Designing a nanobody against a Gfo/Idh/MocA family oxidoreductase

The target is a Gfo/Idh/MocA family oxidoreductase from Lactobacillaceae.

Target sequence: MKKIKIGLIGLGRIGKMHLQNLANLRDLFEVTAICDPYSAELVELAKQFNISYTTKDYRELLKRPDVEAVAIASATNTHAEIIMAAARAKKNIMCEKPIDTDVARIKEVLKVVAITT

Starting nanobody, numbered sequentially like the target: QVQLQESGGGLVQAGGSLRLSCAASGRPSRFIAFGWFRKAPGKEREFVAAIDWSGGSTYYADSVKGRFAFSRDNAKNTVYLQMNSLKPEDTAVYYCVAIALHPVTSSYYLLRPYWGQGTQVTVSS

Modelled complex:
């Protein structure tokens, strides 16, 4: 069965929880890239989980052909920006709960999703 | 899987009204938002209106604001676009889109768009 290749954006407490959860579901997921602009642990986490790519800039993660979907665990105020960038890069968006998008951004999300699909 | 069925298109004179419907079927999706887009010959597909499914807030393109009203019926999984004061410039194929969560596991979902087949609206002068 083909695994979904995940780029994980944000490695705070919630992001680390998702990294572990996705690694525990290796029949379904492969975490191929991780990203955090501020985490001092980025390289160590990549080594621990055998992840081949790290970056501080999510835009670089979105360029990777071995990232099929992104999981967004960064600060909530960054979610709409990252969702739009991911859609423009033709990446699927994985979430644990409905992505919290403010009212002003829903129409922009629809426009970008409509274009890329 | 989610399937969308549009209806309510047709031919109408300028100044007239039409009501488009978009009925969603299928399980087990959680809807985030619905939208309407339109495609006229020689033009790119353009955003018309959106509705936030949980809160019911509506949003409109400037070209239709004040003339179109987007609404929902949660019990029927259906959304409606009331189109008033129609102009020849509103002539297009109108597409319904739903943004929904597609489950991968009990805990993880993919956010996916689902599109209807489109319904023709023709506004004659």
């Amino acid at each position: 069965m083909k695994k979904i290749k995940i780029g994980l954006i944000g490695l705070g407490r919630i992001g680390k929880m998702h990294l572990q959860n996705l690694a525990n579901l290796r029949d379904l997921f492969e975490v191929t890239a991780i990203c955090d602009p501020y985490s001092a642990e980025l390289v160590e986490l990549a080594k621990q989980f055998n992840i081949s790519y790290t970056t501080k800039d999510y835009r670089e993660l979105l360029k990777r052909p071995d990232v099929e979907a992104v999981a967004i665990a960064s600060a909530t105020n960054t979610h709409a920006e990252i969702i739009m960038a991911a859609a423009r890069a033709k990446k699927n968006i994985m979430c644990e709960k409905p992505i919290d998008t403010d009212v002003a951004r829903i129409k922009e999300v629809l426009k970008v999703v409509a274009i890329t699909t | 899987q989610v399937q969308l069925q549009e209806s309510g298109g047709g031919l109408v004179q300028a100044g007239g009204s039409l009501r488009l419907s978009c009925a969603a079927s299928g399980r087990p999706s959680r809807f985030i938002a619905f939208g309407w887009f339109r495609k006229a010959p020689g033009k790119e597909r353009e955003f018309v209106a959106a509705i936030d499914w949980s809160g019911g807030s509506t949003y409109y393109a400037d070209s239709v604001k004040g003339r179109f009203a987007f609404s929902r019926d949660n019990a029927k999984n259906t959304v409606y676009l009331q189109m008033n004061s129609l102009k020849p410039e509103d002539t297009a194929v109108y597409y319904c889109v739903a943004i929904a969560l597609h489950p991968v596991t009990s805990s993880y979902y993919l956010l996916r768009p689902y599109w209807g087949q489109g319904t023709q609206v023709t506004v004659s002068s």

All structures and binding effects described here are predicted by computation, not measured in a laboratory.

Trial 1 combines D52->S in the nanobody's CDR2 with L111->E in CDR3. Predicted binding is much weaker than for the starting design, the first incumbent. Originally, D52 only grazes target I106, while L111 forms a backbone hydrogen bond with target I93, on a strand. The mutant has no reliable modelled placement, so its contacts cannot be read. A charge near hydrophobic I93 could be costly, but neither mutation can be blamed individually.

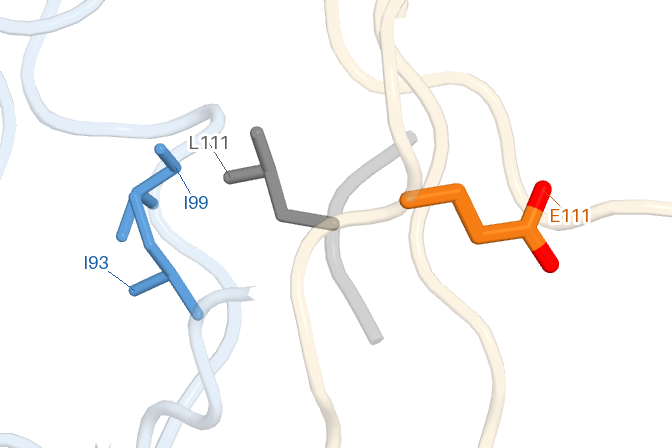
L111->E near target I93 and I99, with the old side chain in gray, the new one in orange and target residues in blue. Here and below, any dashes link polar atoms that lie close in one sampled model; the discussion ignores those that don't recur across predictions.

Trial 2 makes S57->G in CDR2, and predicted binding is essentially unchanged. Neither residue touches the target consistently, so there is apparently little to lose by removing this side chain. The starting design remains the incumbent.

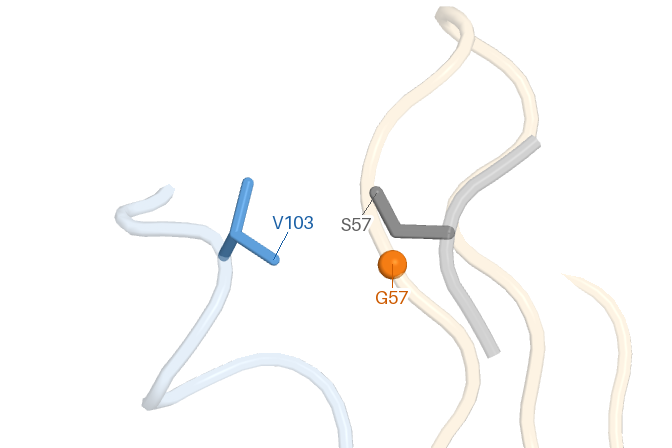
S57->G, shown with target V103.

Trial 3 introduces L111->P in CDR3. It comes out about level in the prediction and is not kept. Proline has no backbone NH to donate, and the hydrogen bond with target I93 disappears, while the ring rests against target C95. The new nonpolar contact may offset the lost bond.

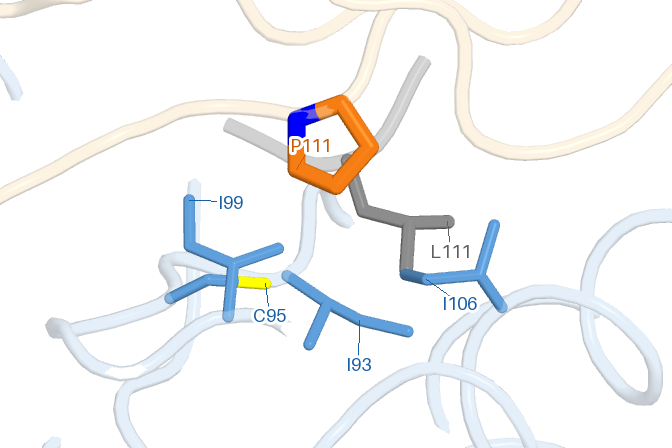
L111->P among target I93, C95, I99 and I106.

Trial 4 tests S106->E in CDR3, with no appreciable predicted effect. Neither serine nor glutamate finds a lasting partner on the target, which may explain why the charge is tolerated. The incumbent stays.

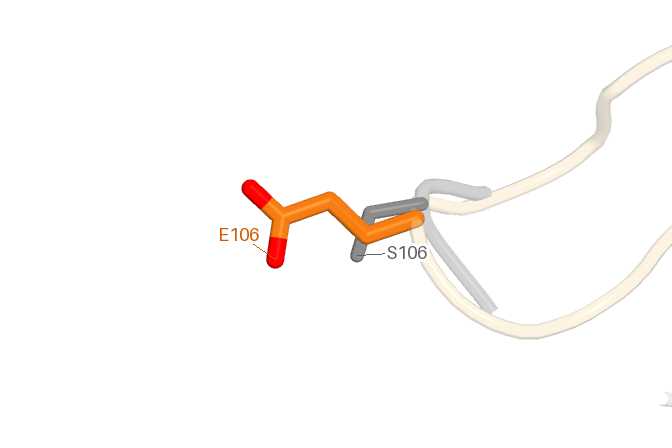
S106->E, with no target residue near enough to be drawn.

Trial 5 makes Y108->F in CDR3, and predicted binding is much stronger. The tyrosine hydrogen-bonds to target H18 and lies against N21, L22, L25, F29, M94 and E96. Phenylalanine keeps contact with target H18, M94 and E96 but trades the others for A71, A73 and C95. Nanobody L111 also reaches target I83, while nanobody V104 leaves target I4 and F29.

Without a hydroxyl that needs a polar partner, the ring can probably settle into a largely nonpolar site against the target's strands. That fit appears to be worth more than the hydrogen bond. This design becomes the incumbent.

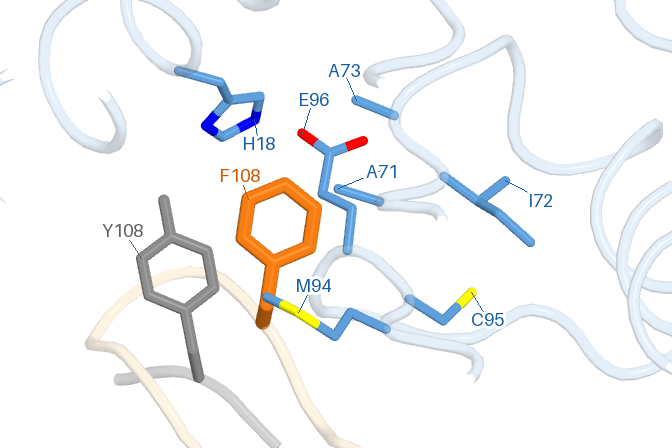
Y108->F with target H18, A71, A73, M94, C95 and E96.

Trial 6 changes the same position with F108->I, which is predicted to weaken binding. Isoleucine still touches target H18 and M94 but loses A71, A73, C95 and E96. Hydrophobicity alone seems insufficient, since a branched chain cannot cover the surface that a flat ring does. F108 stays.

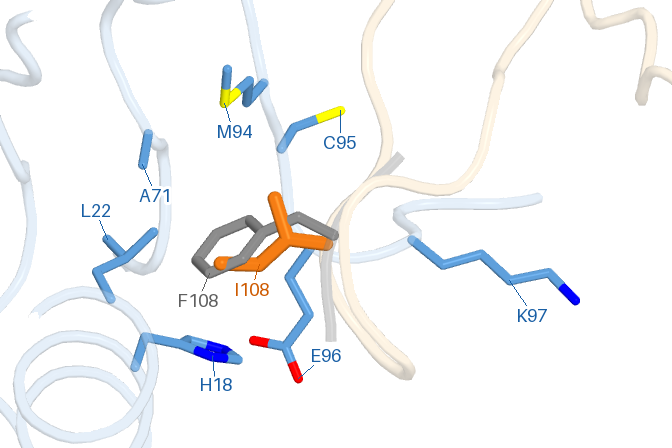
F108->I with target H18, A71, M94, C95 and E96.

Trial 7 tries F108->V and comes out far behind in the prediction. Of the phenylalanine's target partners, valine retains only M94. Predicted binding thus falls from phenylalanine to isoleucine to valine, suggesting that this site needs to be filled.

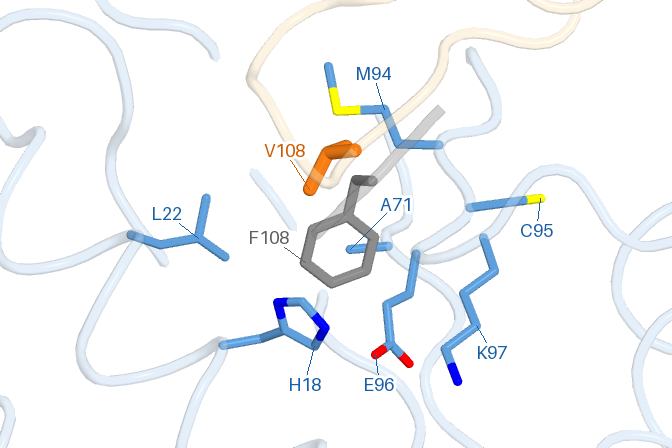
F108->V with target H18, A71, M94 and C95.

Trial 8 makes L110->N in CDR3. The predicted effect is strongly negative. Both side chains only brush target I93 and M94, so the contacts do not explain the loss. A polar amide may be poorly suited to these nonpolar neighbors, or leucine may help support the loop.

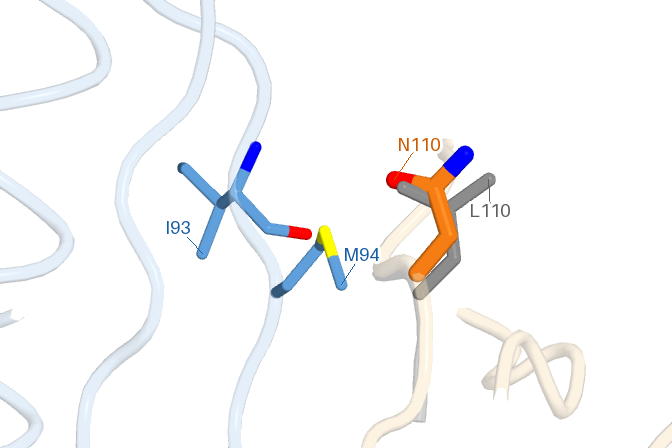
Nanobody L110->N beside target I93 and M94.

Trial 9 pairs S29->G in CDR1 with F108->Y in CDR3, and predicted binding is much weaker. Position 29 makes no regular target contact with either residue. Tyrosine returns to its earlier site by target L22, L25 and F29, hydrogen-bonding to H18 and N21, while nanobody L111 loses its side-chain contacts with target I83 and I93. This largely reverses the changes of trial 5 and casts suspicion on the tyrosine, although an effect of glycine cannot be excluded.

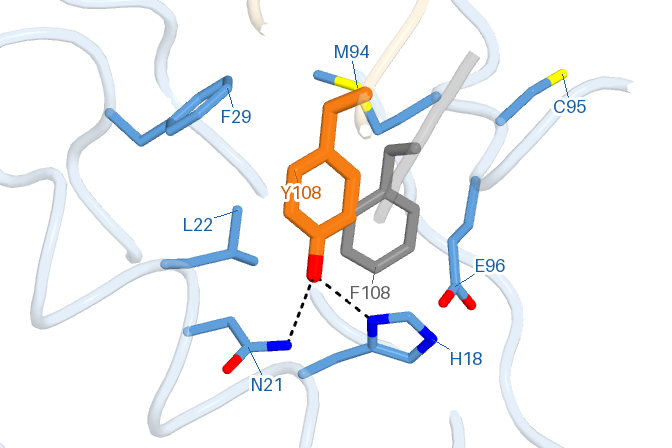
F108->Y with target H18, N21, L22, F29 and M94.

Trial 10 makes Y59->S in CDR2 and comes out ahead in the prediction. Both residues touch K107 on a target helix, but the neighbors rearrange. Nanobody S57 now hydrogen-bonds to K107 and A50 contacts it, while framework F47 loses touch with it. Nanobody D52 meets target V103. Removing the bulky ring plausibly lets CDR2 sit closer to the helix. The incumbent now carries Y108->F and Y59->S.

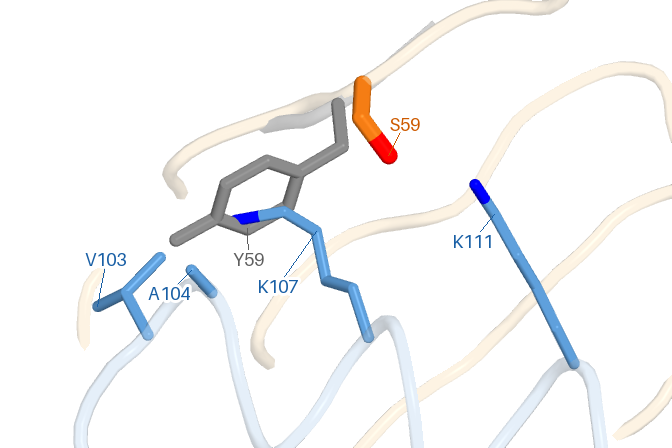
Y59->S with target V103, A104, K107 and K111.

Trial 11 introduces D52->Y in CDR2, which is predicted to weaken binding substantially. Aspartate touches target V103, whereas tyrosine lies against target I106. Nanobody A50 and S57 lose their newly acquired interactions with target K107, and framework F47 regains its contact there. The large ring may undo the close approach that S59 allows, and it is not kept.

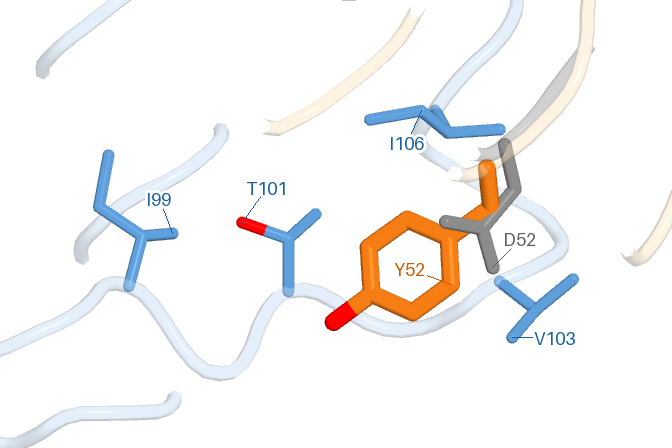
D52->Y with target I99, T101, V103 and I106.

Trial 12 combines L101->Y and S107->Y, both in CDR3. Predicted binding is far weaker. Position 101 moves from target I99 to C95 and P98. At 107, serine's backbone hydrogen bond with target K97 gives way to tyrosine contacts with target M17 and H18, and nanobody S106 loses its bond to K97 too. The added bulk may pull the loop off this anchor, though the two mutations cannot be separated.

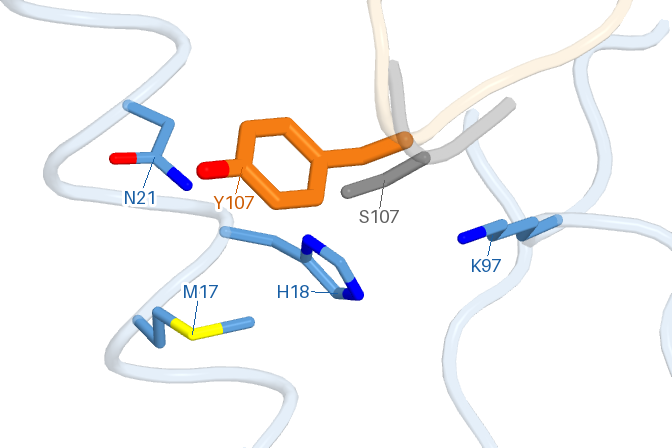
S107->Y with target M17, H18, N21 and K97.

Trial 13 brings together I32->K in CDR1 and P113->F in CDR3. The predicted effect is positive. Isoleucine hardly reaches target I106, but lysine lies along T101 and I106 and hydrogen-bonds to the backbone of target I99 and T101. Its hydrocarbon stem suits the nonpolar surface, and its amino group suits a loop's exposed carbonyl oxygens. At 113, proline touches target V113 and T117, while phenylalanine spans target V113 and I93, bridging a helix and a strand. Either mutation or both could supply the gain, and both enter the incumbent.

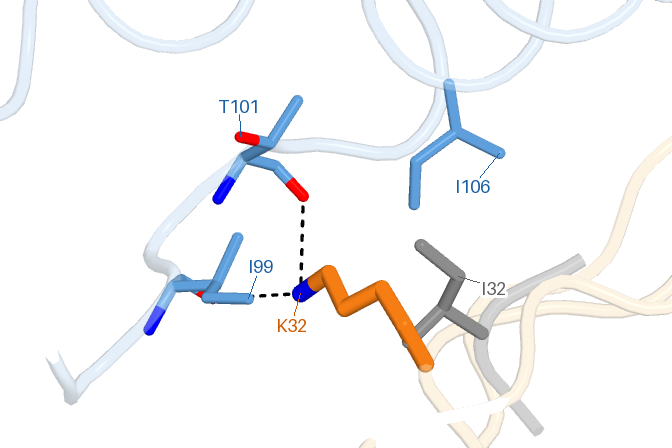
I32->K with target I99, T101 and I106.

Trial 14 tests F113->V in CDR3, and predicted binding drops sharply. Valine keeps contact with target V113 but no longer reaches I93. Farther away, nanobody K32 loses its hydrogen bond to target T101, and D52 and S59 lose contact with the helix. The ring's reach appears to steady the wider interface, so F113 stays.

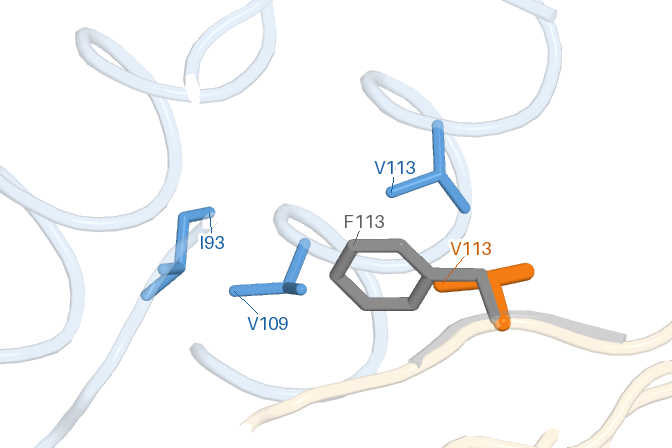
Nanobody F113->V with target I93, V109 and V113.

Trial 15 combines A33->I in CDR1 with F113->P in CDR3 and finishes far behind in the prediction. Alanine touches target I106, whereas isoleucine meets target V109 and L110. Proline lies against target V113, A114 and T117 but misses I93, and nanobody K32 again loses its bond to target T101. The resemblance to trial 14 suggests a cost from losing the ring, but crowding at 33 may also contribute.

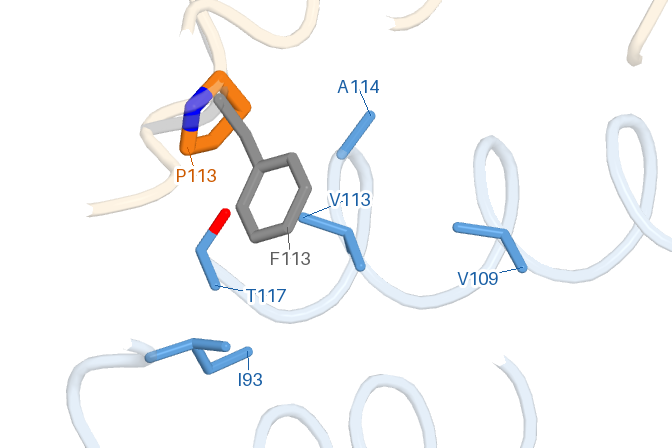
Nanobody F113->P with target I93, V109, V113, A114 and T117.

Trial 16 restores two starting residues in CDR3, F108->Y and F113->P. The pair is predicted to weaken binding greatly. Tyrosine hydrogen-bonds to target H18 and leaves A71, A73 and C95, while proline gives up target I93. Nanobody K32 also loses its bond to target I99. Both phenylalanine sites are disturbed, and the loss cannot be divided between them.

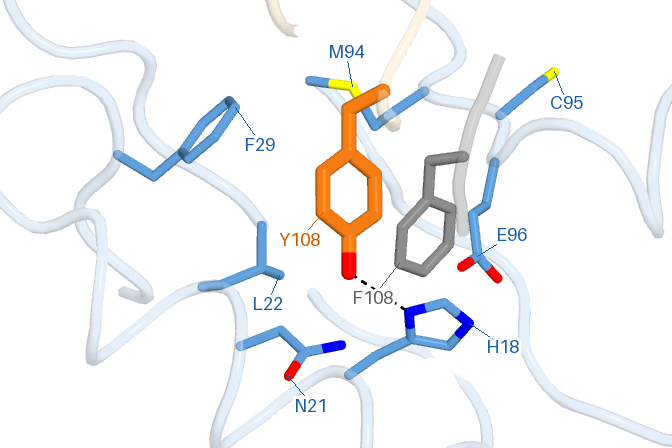
F108->Y with target H18, N21, L22, F29, M94 and E96.

Trial 17 makes F108->Y alone, and predicted binding is much weaker. The ring again leaves target A71, A73 and C95 for the site by L22, L25 and F29, hydrogen-bonding to H18 and N21. The whole nanobody shifts, and its K32 loses the bonds to target I99 and T101. A single hydroxyl is therefore enough to cause a large predicted loss even with F113 present, probably because the relocated ring changes how the nanobody docks.

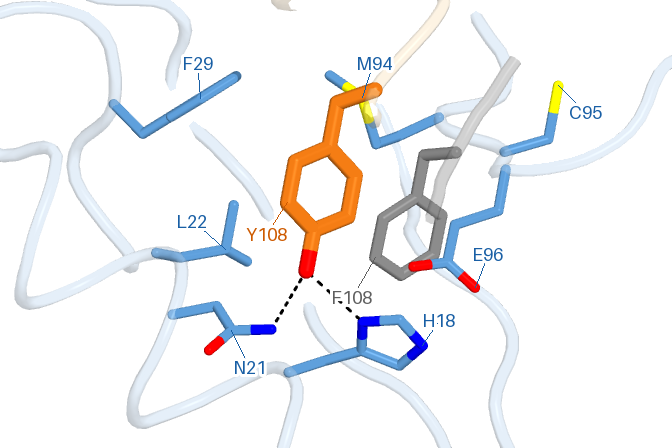
F108->Y among target H18, N21, L22, F29, M94 and C95.

Trial 18 makes I51->E in CDR2, and the predicted effect is negative. Either residue has only marginal contact with target V103. However, nanobody K32 loses its nonpolar contacts with target T101 and I106, and F113 moves from target I93 to V109. This isoleucine usually faces the nanobody's core, so a charge here may act indirectly by distorting the binding loops. The incumbent is retained.

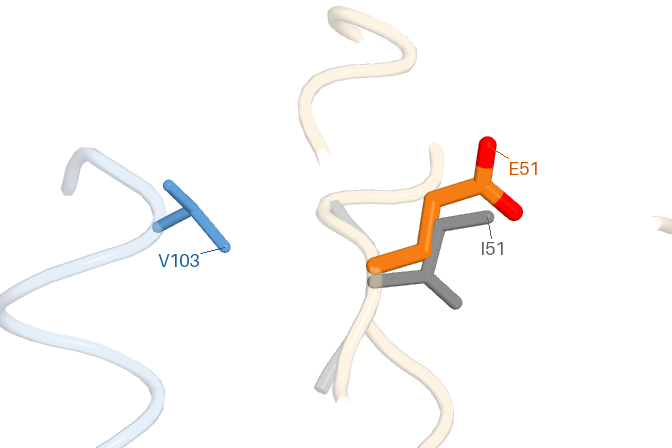
I51->E, shown with target V103.

The best design overall is the one from trial 13. It carries I32->K, Y59->S, Y108->F and P113->F, and its predicted binding is much stronger than that of the starting nanobody, with a confidently modelled interface.

Final sequence: QVQLQESGGGLVQAGGSLRLSCAASGRPSRFKAFGWFRKAPGKEREFVAAIDWSGGSTSYADSVKGRFAFSRDNAKNTVYLQMNSLKPEDTAVYYCVAIALHPVTSSFYLLRFYWGQGTQVTVSS

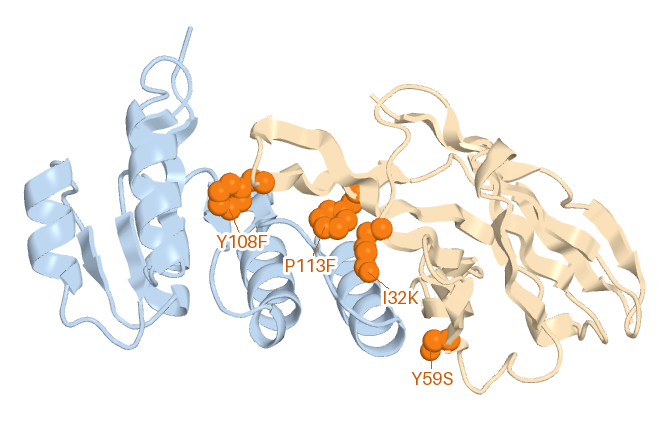
The final complex, with the target in pale blue, the nanobody in pale orange and the side chains that differ from the start as orange spheres.

The predictions favor a binder that lays CDR3 along the target segment from I93 to K97, with backbone hydrogen bonds from nanobody S106, S107, Y109 and L111. The clearest side-chain preference is for phenylalanine at 108, filling the site formed by target H18, A71, A73, M94, C95 and E96. Phenylalanine is also favored at 113, where it bridges target I93 and V113, and leucine is preferred to asparagine at 110.

The other main surface is the target helix running from V103 to A114. Nanobody F37, F47, V97, I99 and W115 cover it with hydrophobic side chains, although these positions are not varied. Beside it, the predictions favor compact CDR2 residues, serine at 59 and aspartate at 52. Lysine at 32 reaches the backbone of the adjoining target loop, but its benefit is seen only together with F113.

The changes to avoid, according to the predictions, are a hydroxyl on the ring at 108, smaller branched side chains at 108 or 113, a bulky ring at 52 or 59, and a negative charge at 51. Extra hydrogen bonds are not a reliable guide here: this target appears to reward nonpolar side chains that fill their sites while leaving the backbone pairing in place.